Designing a minibinder for a YCII-related protein

How does a small protein grip a surface that offers few large side chains to hold? This site, on a YCII-related domain-containing protein from Vanrija, is largely helical and rich in alanine and glycine, with charged and aromatic residues among them. A binder must cover the nonpolar patches while finding partners for any polar groups it buries. All structures and binding changes described here come from computer prediction, with no laboratory measurement.

The target sequence: MPLYLAYCPDKEGNFAGRMKERQAHVSASAAGKKAGTTLFGRAFVDDAHSHHATERQKTPEDQHDGMAGSVMIYRYPTIEACWARIRGDAYWVEGVWDRERVVVREIIGAEGDDALRLVMEK

The starting binder, 65 residues long: MSEREYYREKAREAAARILRRLGFDELADEVANGEYSPYYDDLVYTLIYRYLGPEEADKYAPYLF

Predicted starting complex, target first:
Amino acid sequence: MPLYLAYCPDKEGNFAGRMKERQAHVSASAAGKKAGTTLFGRAFVDDAHSHHATERQKTPEDQHDGMAGSVMIYRYPTIEACWARIRGDAYWVEGVWDRERVVVREIIGAEGDDALRLVMEK
Amino acid sequence: MSEREYYREKAREAAARILRRLGFDELADEVANGEYSPYYDDLVYTLIYRYLGPEEADKYAPYLF
């Protein structure tokens, strides 16, 4: 079954929307991990919060770890199923992600890919 | 037809209607026909949750997982 990388950057300044929709997003991610169709999902950081930033600092307003988008690895029979999953996500529907910058690519699989996901009941 | 099969079929039908509205006609047919449904169970749940609401999705969740 094909694997897909989904790169989903947030709209600029959309942290409040991300926090508002987080529970629905996490719920869908948990269902996918249980079903084996979401292997991996993480927020990624903006440049100011990267380990290689020339100046890194945290203030009370920066306690969010600089979340700037999501990256997932999905397993679906087709790219259309992968897109349907993305378009069903709260972050897509509510405009947390910048829909114009979402990228989906089929990736080459390897043995042991299931080790990327949390242990889930089948 | 068991209760589990009945509610799984209803969930697939609801998700298929959503998929057609989104423009995924071929996928909607696969989902509606129950073809390889274990691989689409989270997709069915996710679409119902988002487009029909969490209460409707919770109605089907015991039968999808």

Each round changes the parent, meaning the best design so far. Changed residues always belong to the binder, and the residues they touch belong to the target.

1. Q: L43, in the binder's third helix, rests against target A84 and R85. What does L43M do? A: The modelled interface improves, and M43 is carried forward. Methionine keeps those contacts and also reaches A81, although binder L22 loses its backbone hydrogen bond to R87. A longer, flexible nonpolar chain probably fits this shallow patch better.

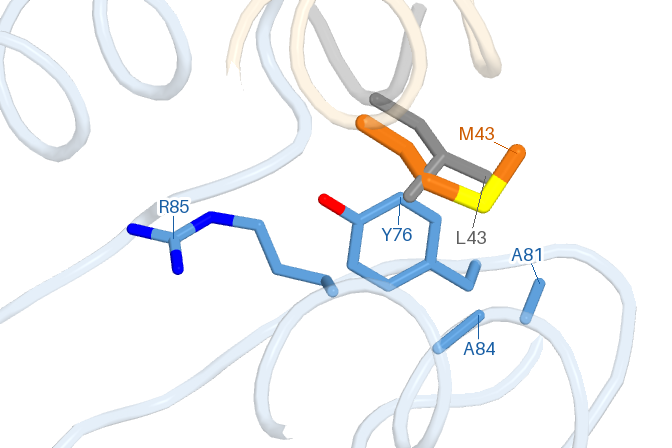
L43M beside target Y76, A81, A84 and R85, with the old side chain gray, the new one orange and target residues blue. In every panel, a dashed line is a polar contact in that particular model; the text goes by what most predictions agree on, which may be fewer bonds.

2. Q: M43 now covers target A81, A84 and R85. How does M43V compare? A: Predicted affinity is much lower, so methionine stays. Valine touches Y76 and R85 but leaves both alanines. It is probably too short to span the patch, despite being nonpolar.

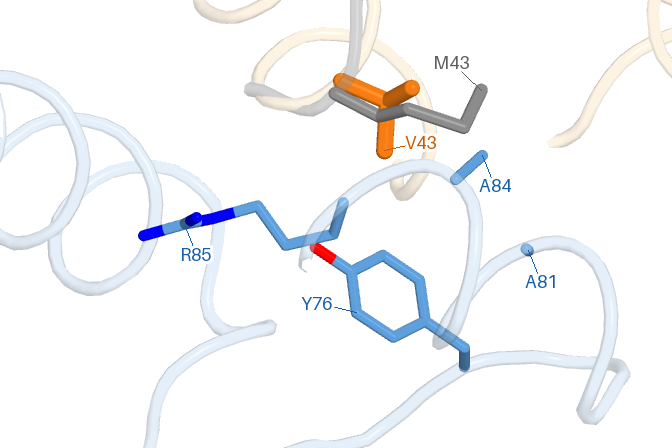
M43V with target Y76, A81, A84 and R85.

3. Q: Y39, in the third helix, lies against target M1 and T37, while the binder's last residue, F65, meets A31 and K34. What follows from Y39R with F65K? A: The calculation strongly disfavors the pair, which is dropped. No reliable binding arrangement emerges. Replacing rings with positive charges may sacrifice packing and bring repulsion from K34, but the two effects cannot be separated.

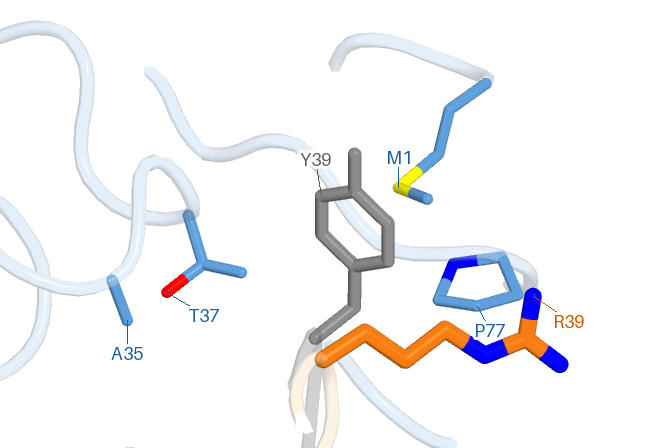
Y39R overlaid on the parent's pose, with target M1, A35, T37 and P77.

4. Q: Along the same helix, Y40 contacts target P77 and A81, and Y45 only grazes S27 and A31. What about Y40N with Y45D? A: The predicted effect is strongly negative, and both tyrosines stay. The model cannot place this binder with confidence. Small polar side chains plausibly cover proline and alanine poorly, though either change could be responsible.

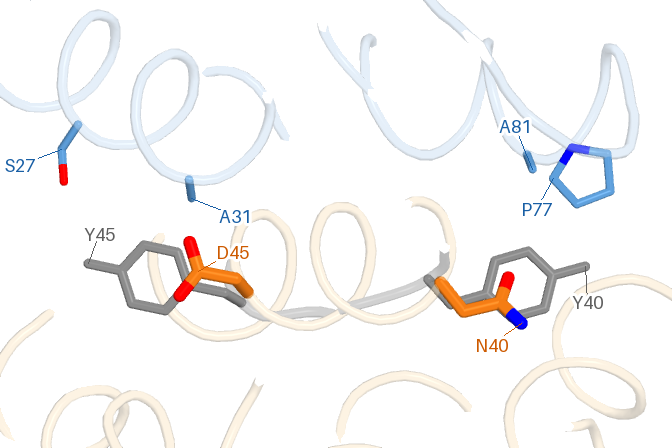
Y40N and Y45D overlaid on the parent's pose, with target S27, A31, P77 and A81.

5. Q: One of M43's partners, alongside target A81 and A84, is the positively charged R85. What happens with M43E? A: This is expected to hurt badly, and it is discarded. No dependable complex is predicted. Burying a carboxylate against alanines probably costs more than pairing with arginine could repay.

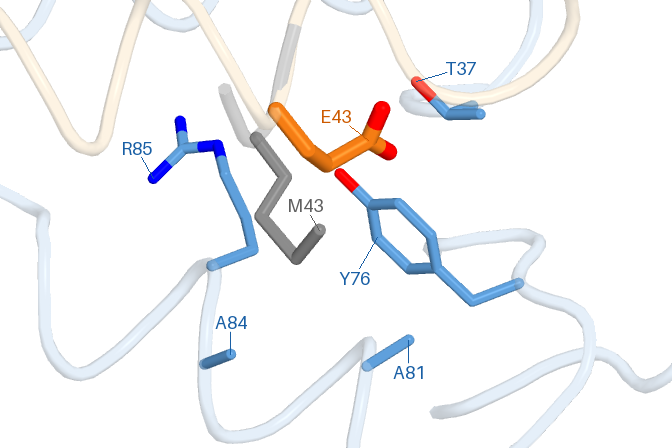
M43E overlaid on the parent's pose, with target T37, Y76, A81, A84 and R85.

6. Q: M43 sits on that same patch, while Y51, farther along the helix, hydrogen-bonds to the backbone of target R87 and touches V93. What comes of M43A with Y51H? A: The modelled interface deteriorates sharply, leaving the parent in place. The binder's position becomes uncertain. Alanine's short reach would fit the valine result, but histidine may contribute too.

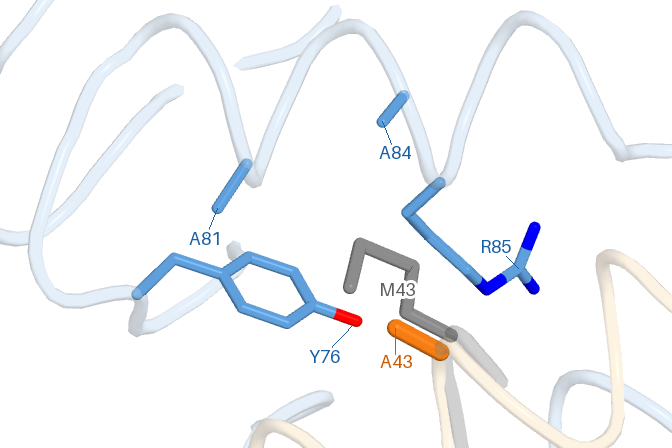
M43A overlaid on the parent's pose, with target Y76, A81, A84 and R85.

7. Q: Y39 touches target M1 and T37, and Y51 engages the R87 backbone and V93. How do Y39H and Y51Q fare together? A: Predicted affinity is lower, so neither is kept. H39 retains only M1, while Q51 loses the hydrogen bond and merely brushes V93. Both replacements seem to lack tyrosine's reach, and either could explain the decline.

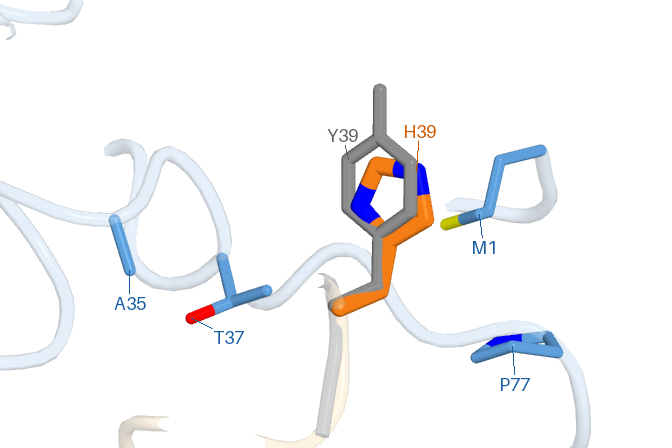
Y39H with target M1, A35, T37 and P77.

8. Q: In the third helix, D42 lies against target A31 and G32, hydrogen-bonds to T37 and Y76, and forms a salt bridge with R85. R50 pairs with target E21 and E94 and contacts G88, A90 and V93. What is the effect of D42E with R50S? A: The calculation favors the pair, and both enter the parent. E42 preserves the aspartate's network. S50 gives up the salt bridges, keeps V93, and hydrogen-bonds to the backbone of G88 and A90. A small hydroxyl close to the backbone may be worth more than exposed charge pairs, although neither change is tested alone.

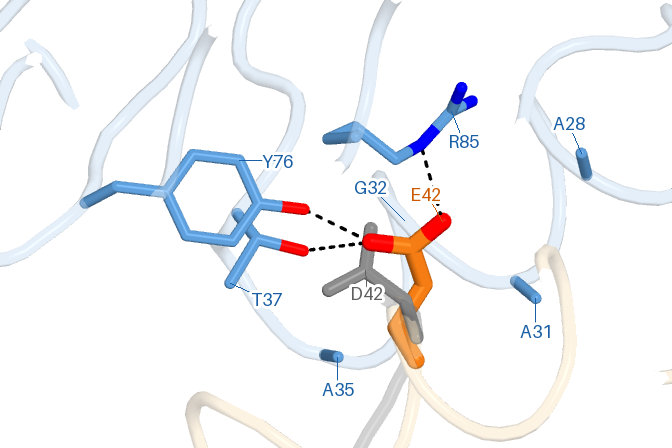
D42E with target A28, A31, G32, A35, T37, Y76 and R85.

9. Q: L22, in the binder's first helix, leans on target R87 and hydrogen-bonds to it through the backbone. What does L22W bring? A: The predicted effect is negative, and leucine stays. Tryptophan touches A84 as well as R87, but the hydrogen bond disappears. Binder F24 also loses R87, and S50 loses its bond to A90, suggesting that the bulky ring displaces its neighbors.

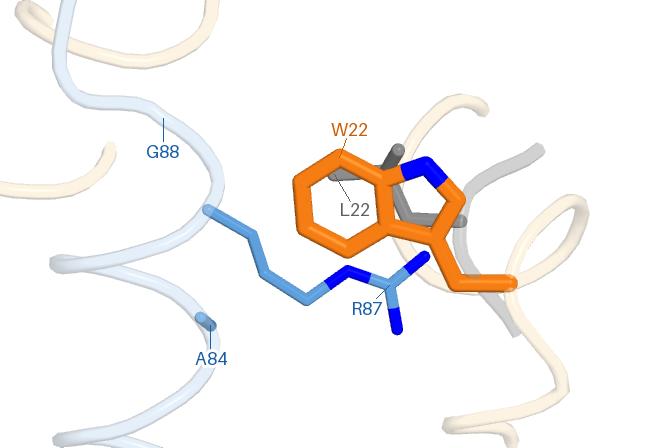
L22W with target A84, R87 and G88.

10. Q: Beside L22 and its partner R87, the binder's loop residue F24 covers target W83, A84 and R87. What happens with L22D and F24T? A: Predicted affinity falls steeply, and the parent stands. No trustworthy placement is found. Together the changes remove much nonpolar surface, which a possible charge pair with R87 apparently cannot replace.

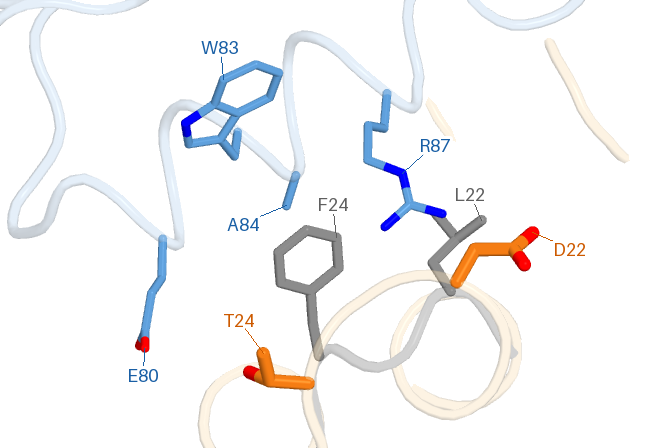
F24T and L22D overlaid on the parent's pose, with target E80, W83, A84 and R87.

11. Q: L19, in the first helix, just skims target A84, while E42 bonds with T37, Y76 and R85. How does L19V with E42N compare? A: The pair is expected to hurt and is set aside. V19 has no lasting target contact. N42 hydrogen-bonds to R85 and the A28 backbone, but loses the salt bridge and the bonds to T37 and Y76. Losing the charge is a likely cause, though valine may share responsibility.

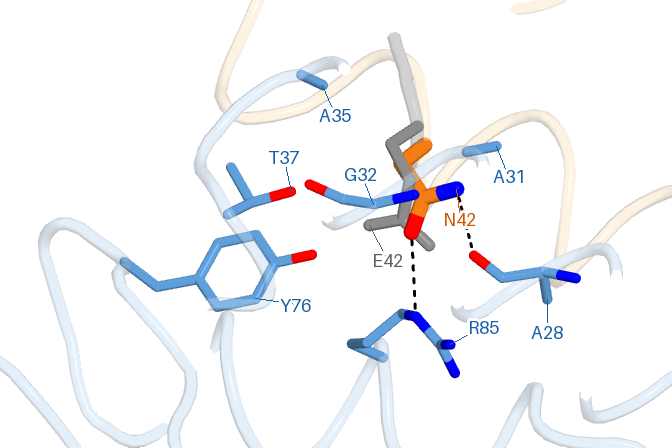
E42N with target A28, A31, G32, A35, T37, Y76 and R85.

12. Q: L47, in the third helix, rests on target G88. What does L47Y do? A: Predicted affinity is essentially unchanged, so the parent keeps leucine. Tyrosine retains G88 and adds packing and a backbone hydrogen bond at A84, while binder Y40 loses P77. Gains and losses may cancel, and an extra hydrogen bond is no guarantee of progress.

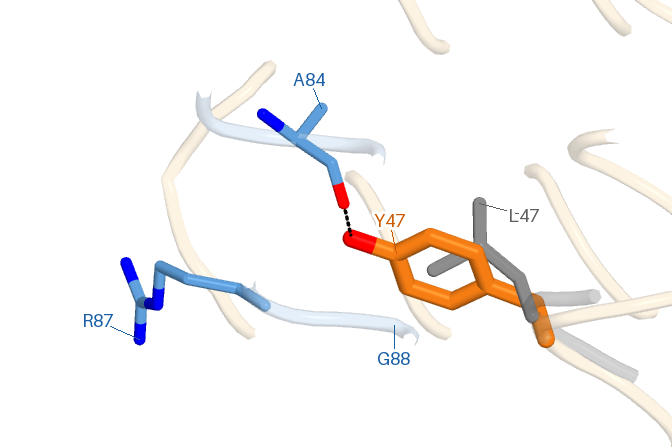
L47Y with target A84, R87 and G88.

13. Q: L27, in the binder's second helix, touches target A81, and F65 now touches A31. What follows from L27I with F65I? A: The modelled interface improves, and both isoleucines are carried forward. I27 adds E80, I65 keeps A31, and binder M43 picks up Y76 and A81. Subtly better nonpolar packing is plausible, but neither change can be credited alone.

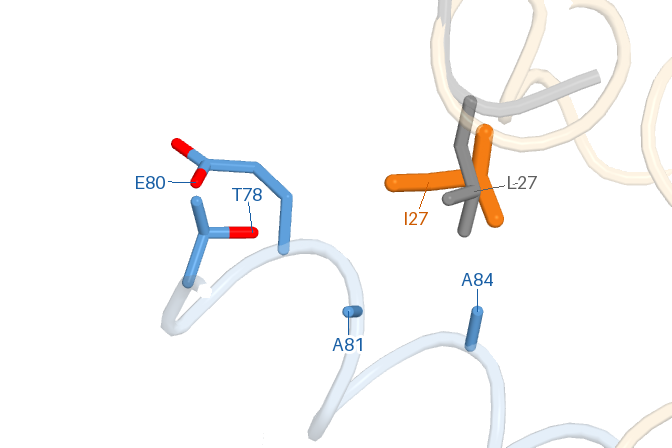
L27I with target T78, E80, A81 and A84.

14. Q: Y40 now lightly contacts target Y76, P77 and A81, and Y51 still engages the R87 backbone and V93. What about Y40W with Y51Q? A: The calculation disfavors this pair, and it is dropped. W40 settles on A81 alone, while Q51 again loses the hydrogen bond. Y51Q appears in both this round and round 7, which makes it a suspect without clearing tryptophan.

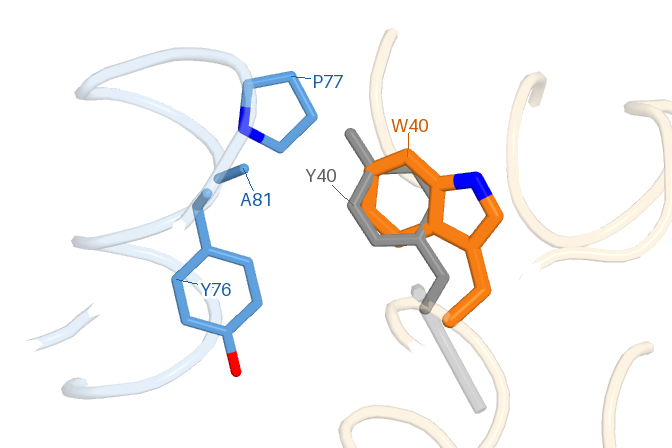
Y40W with target Y76, P77 and A81.

15. Q: E42 bonds with target T37, Y76 and R85, and Y49, in the same helix, lies against target A24. What comes of E42D with Y49Q? A: The predicted effect is positive, and this becomes the parent. The restored aspartate keeps the polar network, Q49 still touches A24, and binder Y36 gains P77. These contacts do not clearly explain the gain. Because each swap between the acids comes with another change, neither acid is shown to be superior.

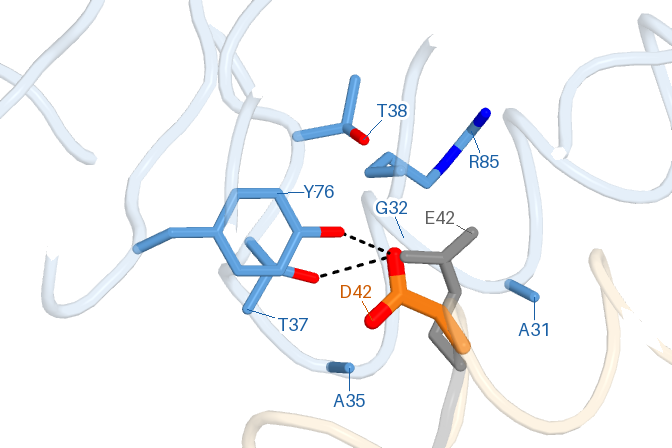
E42D with target A31, G32, A35, T37, T38, Y76 and R85.

16. Q: D42 holds the same network, and Y45 now touches and hydrogen-bonds to target S27. How do D42N and Y45R fare? A: The modelled interface deteriorates severely, so both are discarded. The prediction settles on no convincing complex. Removing the acid and adding a positive charge probably suits the surroundings of R85 poorly, though the individual contributions are unknown.

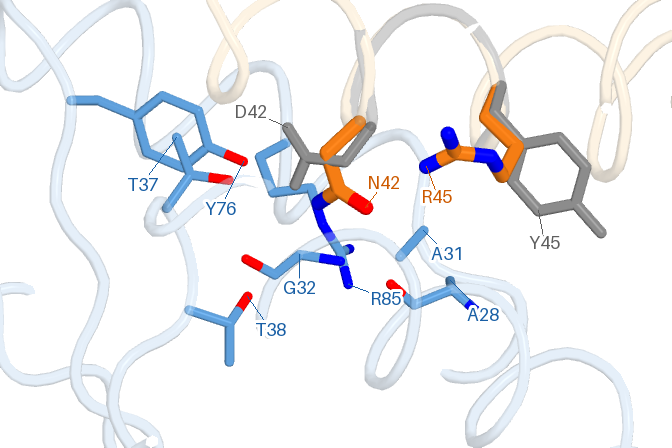
D42N and Y45R overlaid on the parent's pose, with target A28, A31, G32, T37, T38, Y76 and R85.

17. Q: D42 lies against target A31 and G32 and links T37, Y76 and R85. What does D42S do by itself? A: Predicted affinity is lower, and aspartate stays. Serine keeps A31 and the bond to T37 but loses G32, Y76 and R85. This isolated change suggests that the position needs a carboxylate's reach and charge.

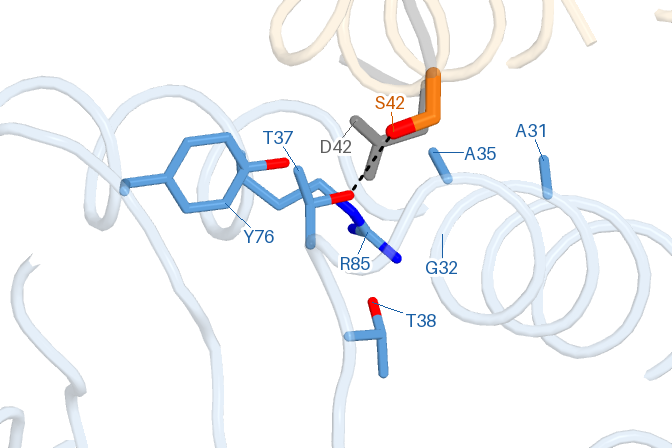
D42S with target A31, G32, A35, T37, T38, Y76 and R85.

The best design overall comes from round 15 and carries L27I, L43M, Y49Q, R50S and F65I. The calculation favors it strongly over the start and models its interface with confidence.

Its sequence: MSEREYYREKAREAAARILRRLGFDEIADEVANGEYSPYYDDMVYTLIQSYLGPEEADKYAPYLI

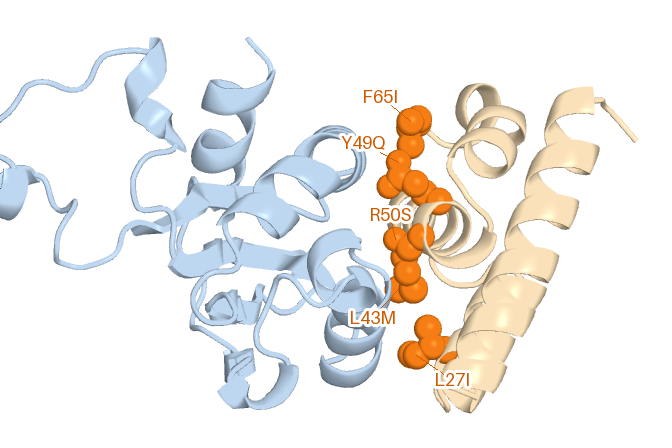
The final complex, with the target pale blue, the binder pale orange and side chains that differ from the start as orange spheres.

What does this target want? The predictions favor a binder whose third helix presents an acid at 42, to meet target T37, Y76 and R85, beside a long, flexible nonpolar residue at 43, to cover A81 and A84. With less certainty, since the evidence comes mostly from paired changes, they favor tyrosines at binder positions 39, 40, 45 and 51, a small hydrogen-bonding residue at 50 facing the target's G88 and A90 backbone, and nonpolar L22 and F24 against the helix bearing target R87. Binder isoleucines at 27 and 65 and glutamine at 49 fit the edges, and position 47 accepts leucine or tyrosine.

The predictions argue against a neutral residue at binder position 42, a short or charged one at 43, tryptophan at 22, and trading several nonpolar or aromatic contacts for polar or charged side chains at once.